Client: The target is a putative RelE-like toxin protein from Acetobacter: MSLYSVDMLDAAKKELAALPKTENNQIIKRLIKLQHNPHIPALALSGNLAGCYEIKLRTAGIRAVYSVDDGKMTLLVIAIGKRERKQVYKTASDRFNE

The starting nanobody, numbered sequentially along its chain, is: QVQLQESGGGLVQPGGSLRLSCAASGRIFNVVAASWFRQAPGKEREFVAVAIWSGDDTFYADSVQGRFTVSRDDAKNTVYLQMNSLKPEDTAVYYCAIQEKDSGRIRYRYWGQGTQVTVSA

Folding the sequences together gives this model.
Amino acid sequence: MSLYSVDMLDAAKKELAALPKTENNQIIKRLIKLQHNPHIPALALSGNLAGCYEIKLRTAGIRAVYSVDDGKMTLLVIAIGKRERKQVYKTASDRFNE
Amino acid sequence: QVQLQESGGGLVQPGGSLRLSCAASGRIFNVVAASWFRQAPGKEREFVAVAIWSGDDTFYADSVQGRFTVSRDDAKNTVYLQMNSLKPEDTAVYYCAIQEKDSGRIRYRYWGQGTQVTVSA
């Protein structure tokens, strides 16, 4: 069973810290579970975010976008935000493709 | 500064039970998970179980699912691994490890020294 570390872009760290406690904890829980199996086809994104995955907190309308580097055994959180007007995906695409 | 100390290992017959303890000395801030790993001679260290602080969730390796239970006692700063229906293939040194969230990283920061579990007739 593989052991992935979780890391976050600086901007994603700030976005996580800005979440209410409940949603913050839910994102952390999902990341810890993903450390053991981060490649989940059902979570895979496409288009400008091909190669990334998403975590959905459906009730809160929050999304987190992450990528996986198997060489470094690292799950990298790229962006966290509300799904509204697809802003989180645009933000993630800008960060991922630069 | 933080030290993890495992205890409760020993020699047990197949089908028997053991309970491992992992006590932390000192404070660990921003704990997000505690895990058990094991390493048999000549093999790589493998994941056994994890207790996640948020929501009291647990997760187990397939080889121990249904036989092992991870738990914690926050008042005693201690994590446990209850091992039932032990088999010879469970023979290993068992390590506890603590994950801390530090500057947006989640990784196993603290490790115990290990306790030997031997399952033999």

Consultant: All structures here, and all verdicts on whether a change helps, harms or preserves binding, are computed rather than measured.

Client: Does Ile106Gln make this binder stickier to the target?

Consultant: No, it is predicted to be far less sticky. In the parent, CDR3's Ile106 pairs backbones with the target's Val6, rests against Val6 and Ile28, and hydrogen-bonds through its backbone to Gln35. Glutamine gives no reliable complex, probably because a polar amide suits that greasy patch poorly.

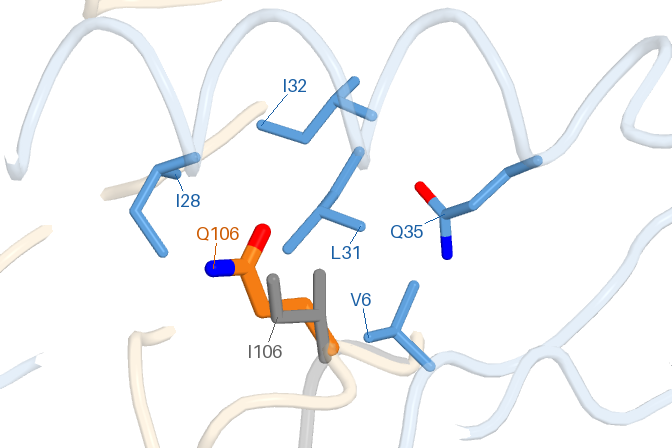
Ile106Gln overlaid on the parent's pose near target Val6, Ile28 and Gln35, with the old side chain gray, the new orange and target residues blue. The close-ups each come from a single predicted structure, whose polar contacts are dashed; the discussion ignores those that don't recur across predictions.

Client: Compared with the parent, does Ile52Glu improve binding?

Consultant: No, predicted binding declines sharply. Ile52 in CDR2 lies against the target's Lys29, Ile32 and Lys33. Glutamate might seem suited to the lysines, but no convincing binding arrangement emerges, suggesting this spot needs nonpolar contact with their carbon chains and Ile32.

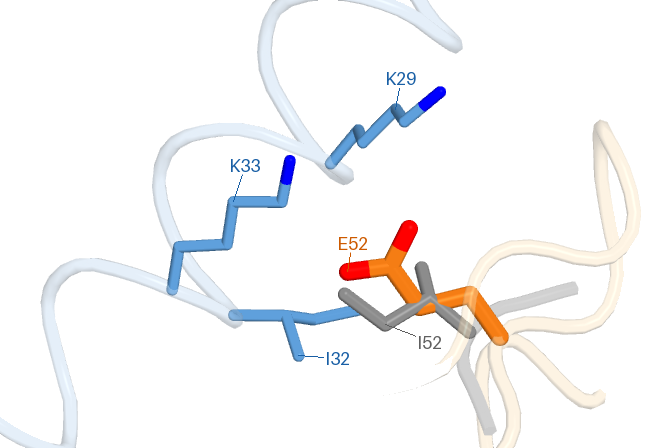
Ile52Glu beside target Lys29, Ile32 and Lys33.

Client: Would Gly104Phe be a stronger or a weaker candidate?

Consultant: Weaker, the prediction suggests. Gly104 in CDR3 only grazes the target's Val6, Asp7, Met8 and Lys13. Phenylalanine leans on Lys13, but the binder's Lys101 loses target Ile28, and its Ile106 loses the bond to Gln35. The ring may displace the loop.

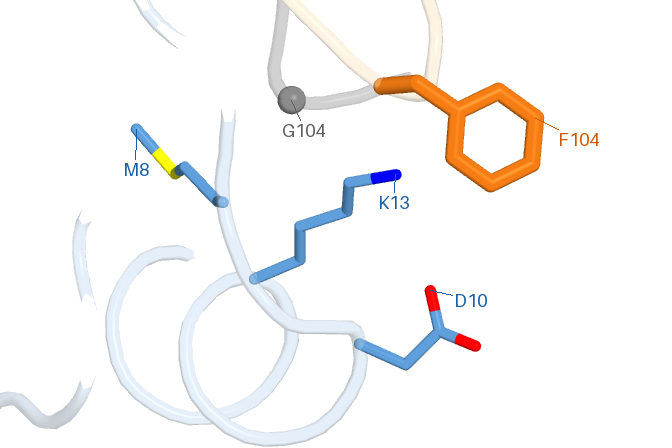
Gly104Phe near target Met8, Asp10 and Lys13.

Client: Does Ala33Pro/Phe59Tyr/Arg105Lys bind more tightly than the parent?

Consultant: No, far less tightly by prediction. In the parent, CDR1's Ala33 touches target Ile32, CDR2's Phe59 meets His36, and CDR3's Arg105 forms a salt bridge with Asp7. The variant cannot be placed reliably, and no single change can be blamed.

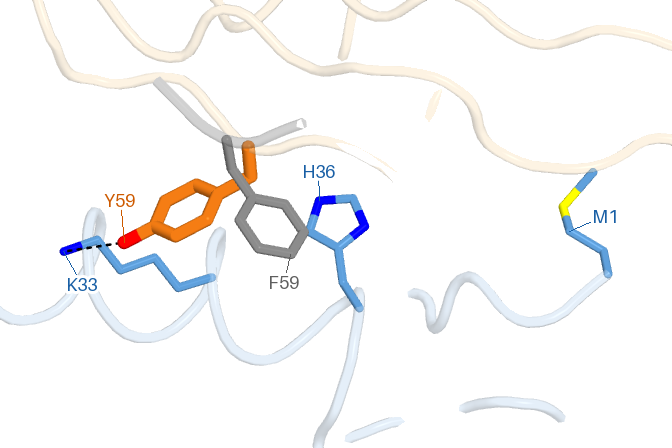
Phe59Tyr near target Met1, Lys33 and His36.

Client: Does Ile52His/Phe59Ser/Gly104Ser make the binder stickier?

Consultant: No, it is modelled as less sticky. His52 keeps the target's Lys29 and Ile32 but loses Lys33, and Ser59 gives up His36. Ser104 gains a backbone bond to target Met8 and touches Lys13, while the binder's Ser103 loses its bond to Lys13. Lost nonpolar contact may outweigh the gains, though the changes cannot be separated.

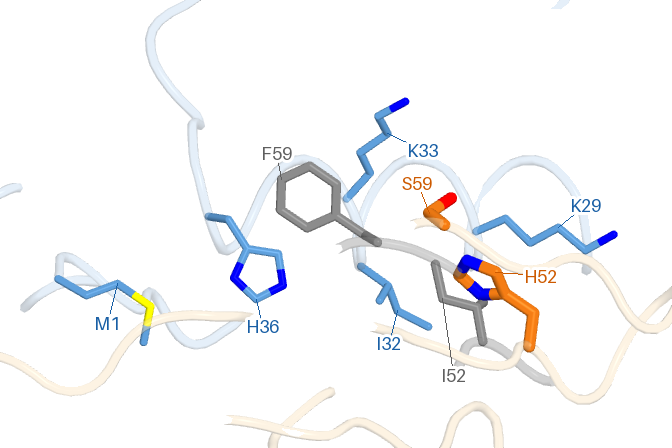
Ile52His and Phe59Ser near target Lys29, Ile32, Lys33 and His36.

Client: Is binding improved with Ile106Val?

Consultant: No, computed binding falls steeply, with no dependable complex. Valine is nonpolar but one carbon smaller. Taken with the glutamine result, this suggests that fitting against the target's Val6 and Ile28 takes both greasiness and reach.

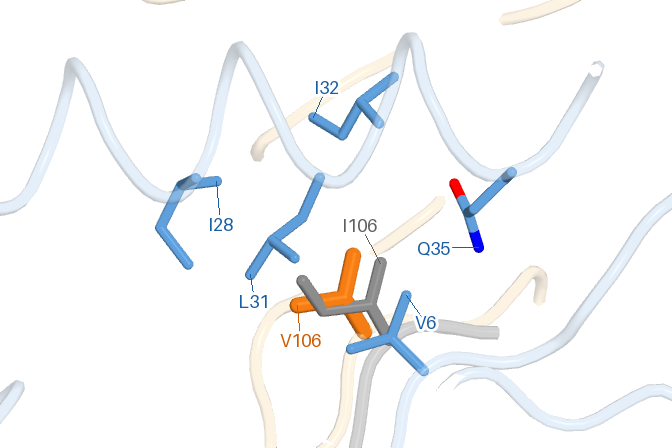
Ile106Val near target Val6, Ile28, Leu31 and Gln35.

Client: Is Asp57Gln/Gly104Leu a stronger or a weaker candidate?

Consultant: Much weaker, according to the prediction, which finds no trustworthy placement. CDR2's Asp57 gives up the charge that pairs with target Lys29, and leucine adds bulk where glycine skimmed the target. Either or both could be responsible.

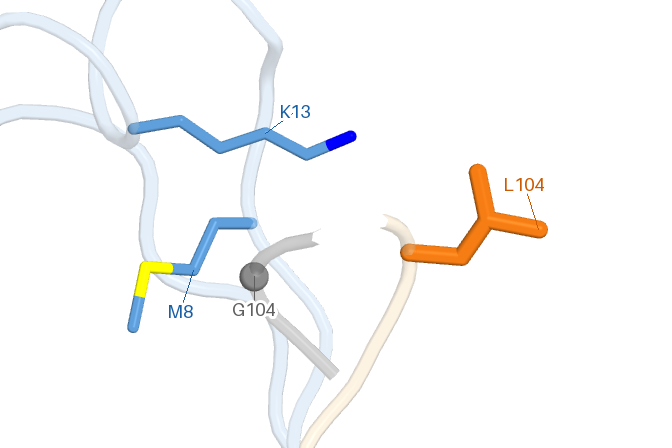
Gly104Leu overlaid on the parent's pose near target Met8 and Lys13.

Client: Does Ser54Gly bind more tightly than the parent?

Consultant: No, it is expected to bind about as tightly, so the parent stays. Ser54 in CDR2 touches the target's Asn25 and hydrogen-bonds to its backbone. Glycine merely brushes Asn25, so that bond appears dispensable.

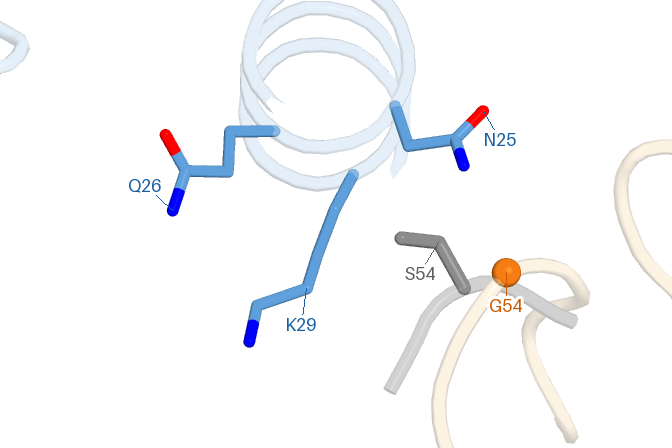
Ser54Gly near target Asn25, Gln26 and Lys29.

Client: Does Ser54Val make the binder stickier?

Consultant: Yes, it is predicted to be stickier and becomes the parent. Valine gives up the serine's hydrogen bond but nestles against both Asn25 and Lys29 of the target. That added nonpolar surface probably helps, even though framework Phe47 loses target Met1.

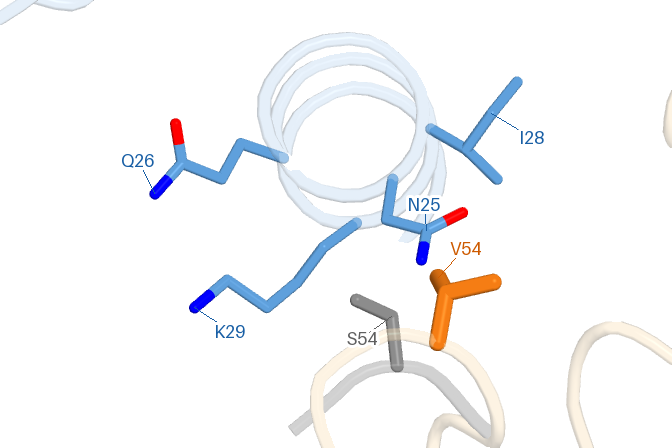
Ser54Val near target Asn25, Ile28 and Lys29.

Client: Against this new parent, does Lys101Asn improve binding?

Consultant: Yes, predicted binding improves, and the change is kept. Lys101 in CDR3 rests on target Ile28, which asparagine scarcely reaches, so contacts do not explain the gain. Removing a positive charge near a lysine-rich surface may help.

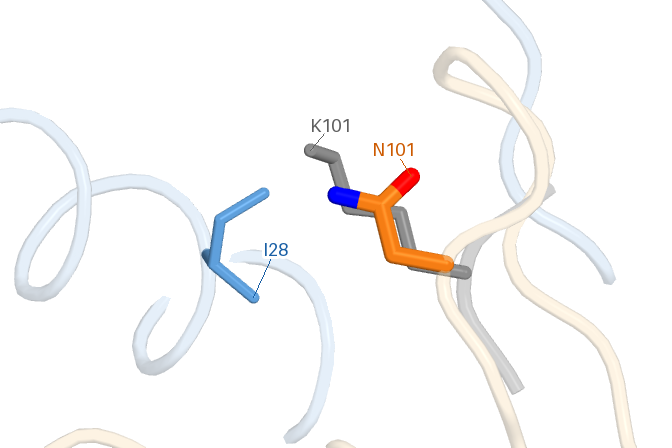
Lys101Asn beside target Ile28.

Client: Would Glu100Gln/Ser103Asp be stronger or weaker?

Consultant: Stronger, by the computation, and both changes carry forward. In CDR3, Asp103 keeps serine's backbone bond to target Lys13 and adds a salt bridge to it. Position 100 makes no lasting contact either way. The charge pair is a plausible cause, but this design does not isolate it.

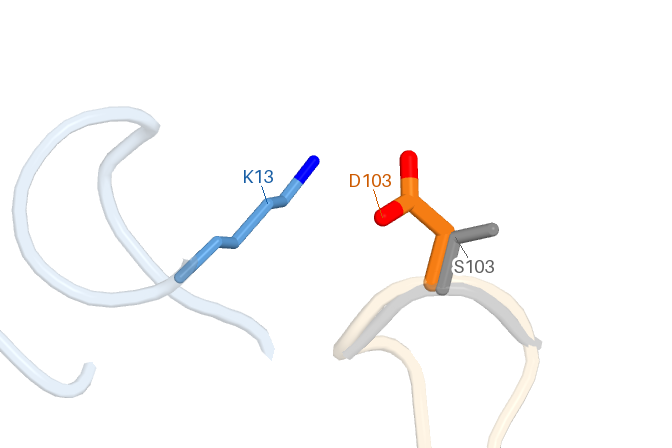
Ser103Asp beside target Lys13.

Client: Does Asp102Leu bind more tightly than the parent?

Consultant: No, just about as tightly in the prediction, so it is not adopted here. Neither side chain at this CDR3 position holds the target. The binder's Asp103 settles closer against target Lys13 and its Arg107 gains a salt bridge to Asp7, without evident benefit.

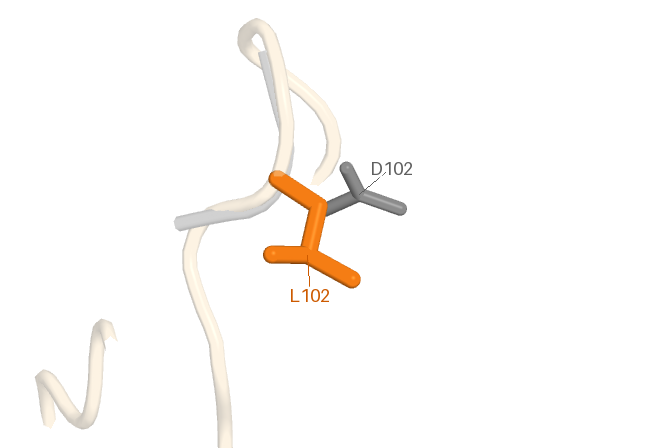
Asp102Leu, with no target residue close enough to draw.

Client: Does Phe29Ser make the binder stickier?

Consultant: No, it is computed to be about equally sticky, and the parent stands. Neither residue at this CDR1 position makes sustained contact with the target, which probably explains the indifference.

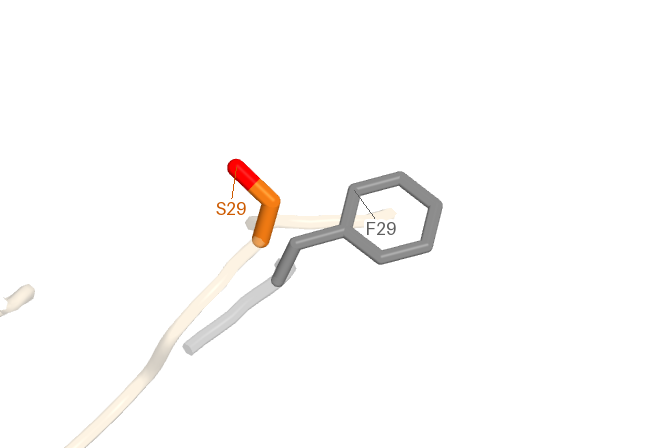
Phe29Ser, with no target residue within drawing range.

Client: Is binding improved with Ile52Thr?

Consultant: No, predicted binding declines. Threonine keeps target Ile32 but loses Lys29 and Lys33, and the binder's Phe59 picking up Ile32 and Lys33 does not compensate. As with glutamate, a more polar residue seems unable to replace isoleucine's broad nonpolar contact.

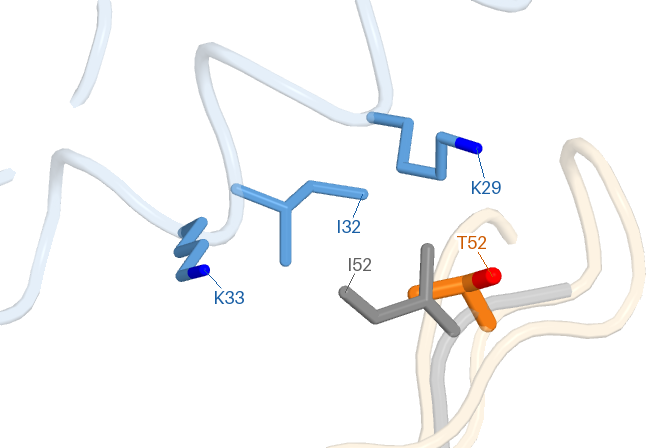
Ile52Thr beside target Lys29, Ile32 and Lys33.

Client: Would Gly55Ala/Gln99Leu/Asp102Leu be stronger or weaker?

Consultant: Stronger, the model indicates, and it becomes the parent. CDR2's Ala55 rests on target Lys29, which glycine only grazed. CDR3's Leu99 trades a hydrogen bond to target Gln35 for close contact with Ile32 and Gln35. Meanwhile, the binder's Val54 loses Lys29 but gains a backbone bond to Asn25, and its Phe59 leaves His36. Leu102 stays clear of the target and was neutral alone, so the other two are likelier contributors.

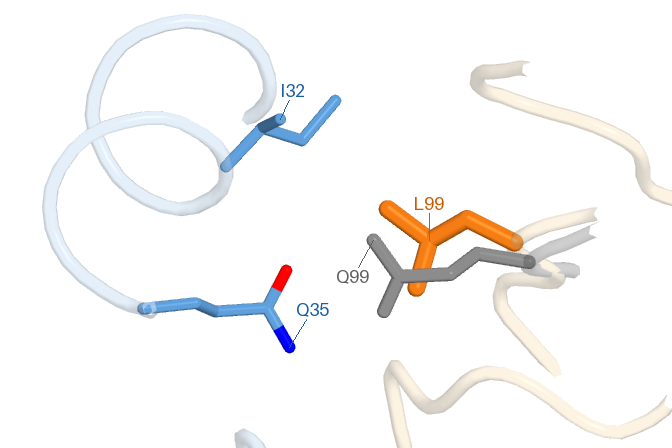
Gln99Leu beside target Ile32 and Gln35.

Client: Does Leu99Val bind more tightly than that parent?

Consultant: Yes, more tightly as modelled, and it is kept. Valine loses target Ile32 and hardly reaches Gln35, but the binder's Ile106 now sits against Ile28 and Leu31, and its Tyr108 against Gln35. The smaller side chain may let these neighbours settle in.

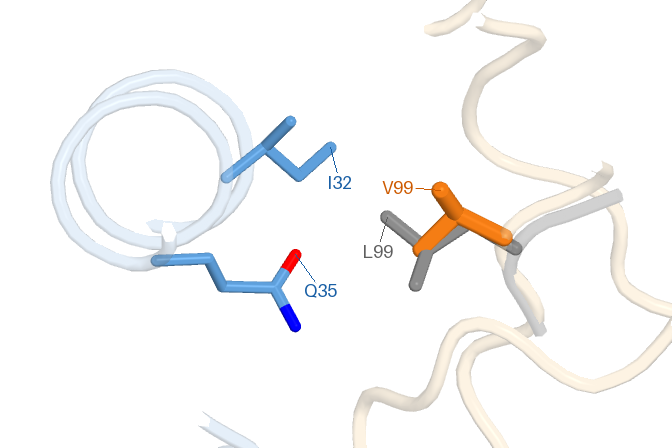
Leu99Val beside target Ile32 and Gln35.

Client: Does Asp103Asn make the binder stickier?

Consultant: No, it is predicted to be about equally sticky, so aspartate stays. Asparagine loses both the salt bridge and the backbone bond to target Lys13, while framework Phe37 gains target Met1. This casts doubt on the salt bridge as the reason for the earlier improvement.

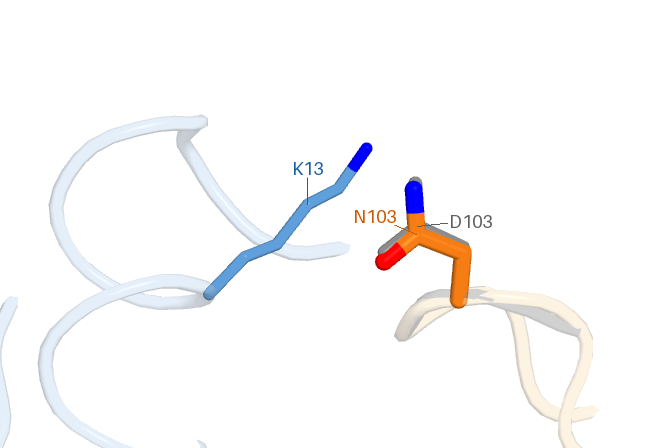
Asp103Asn beside target Lys13.

Client: Compared with the parent, does Val32Phe improve binding?

Consultant: No, predicted binding drops greatly. CDR1's Val32 touches the target's Ile28 and Ile32, whereas phenylalanine keeps only Ile28. The binder's Ile106 also loses Ile28 and Leu31, and its Val54 loses side-chain contact with Asn25. The ring probably wedges the surfaces apart.

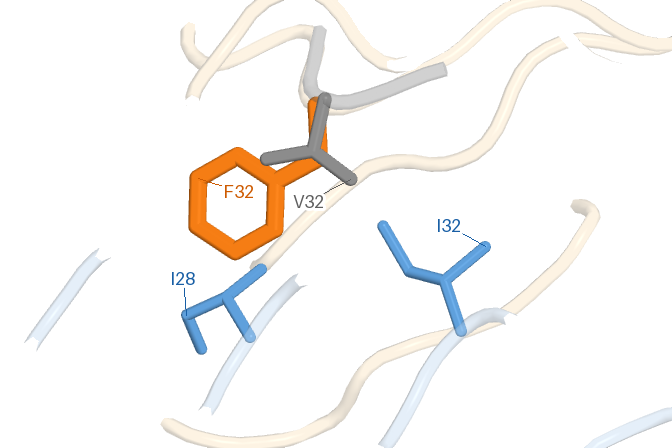
Val32Phe beside target Ile28 and Ile32.

Client: Which design comes out best overall?

Consultant: The one carrying Ser54Val/Gly55Ala/Gln99Val/Glu100Gln/Lys101Asn/Asp102Leu/Ser103Asp. It is predicted to bind far better than the start, with a confidently modelled interface.

Its sequence is: QVQLQESGGGLVQPGGSLRLSCAASGRIFNVVAASWFRQAPGKEREFVAVAIWVADDTFYADSVQGRFTVSRDDAKNTVYLQMNSLKPEDTAVYYCAIVQNLDGRIRYRYWGQGTQVTVSA

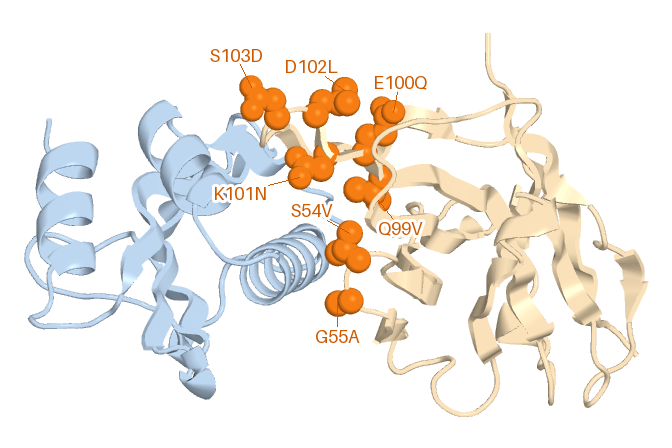
The final complex, with the target pale blue, the binder pale orange and side chains that differ from the start as orange spheres.

Client: What does this target want from a binder?

Consultant: The predictions favor closely fitted nonpolar side chains over the target's helical Ile28, Leu31 and Ile32. On the binder, that means Val32 and Ala33, Ile52 spanning target Lys29, Ile32 and Lys33, and Ile106, which also pairs backbones with target Val6. Small nonpolar residues suit binder positions 54, 55 and 99, and asparagine is preferred to lysine at 101.

Around that core, the binder's Asp57 pairs with target Lys29 and Lys33, and its Arg107 with Asp7. Its aromatic Phe37, Phe47, Tyr108 and Trp111 together cover target Met1, Leu3 and His36. Binder positions 29 and 102 appear tolerant, and the charge at 103 seems optional.

The predictions argue against bulk at binder positions 32 and 104, polar replacements at 52 and 106, and even trimming Ile106 to valine.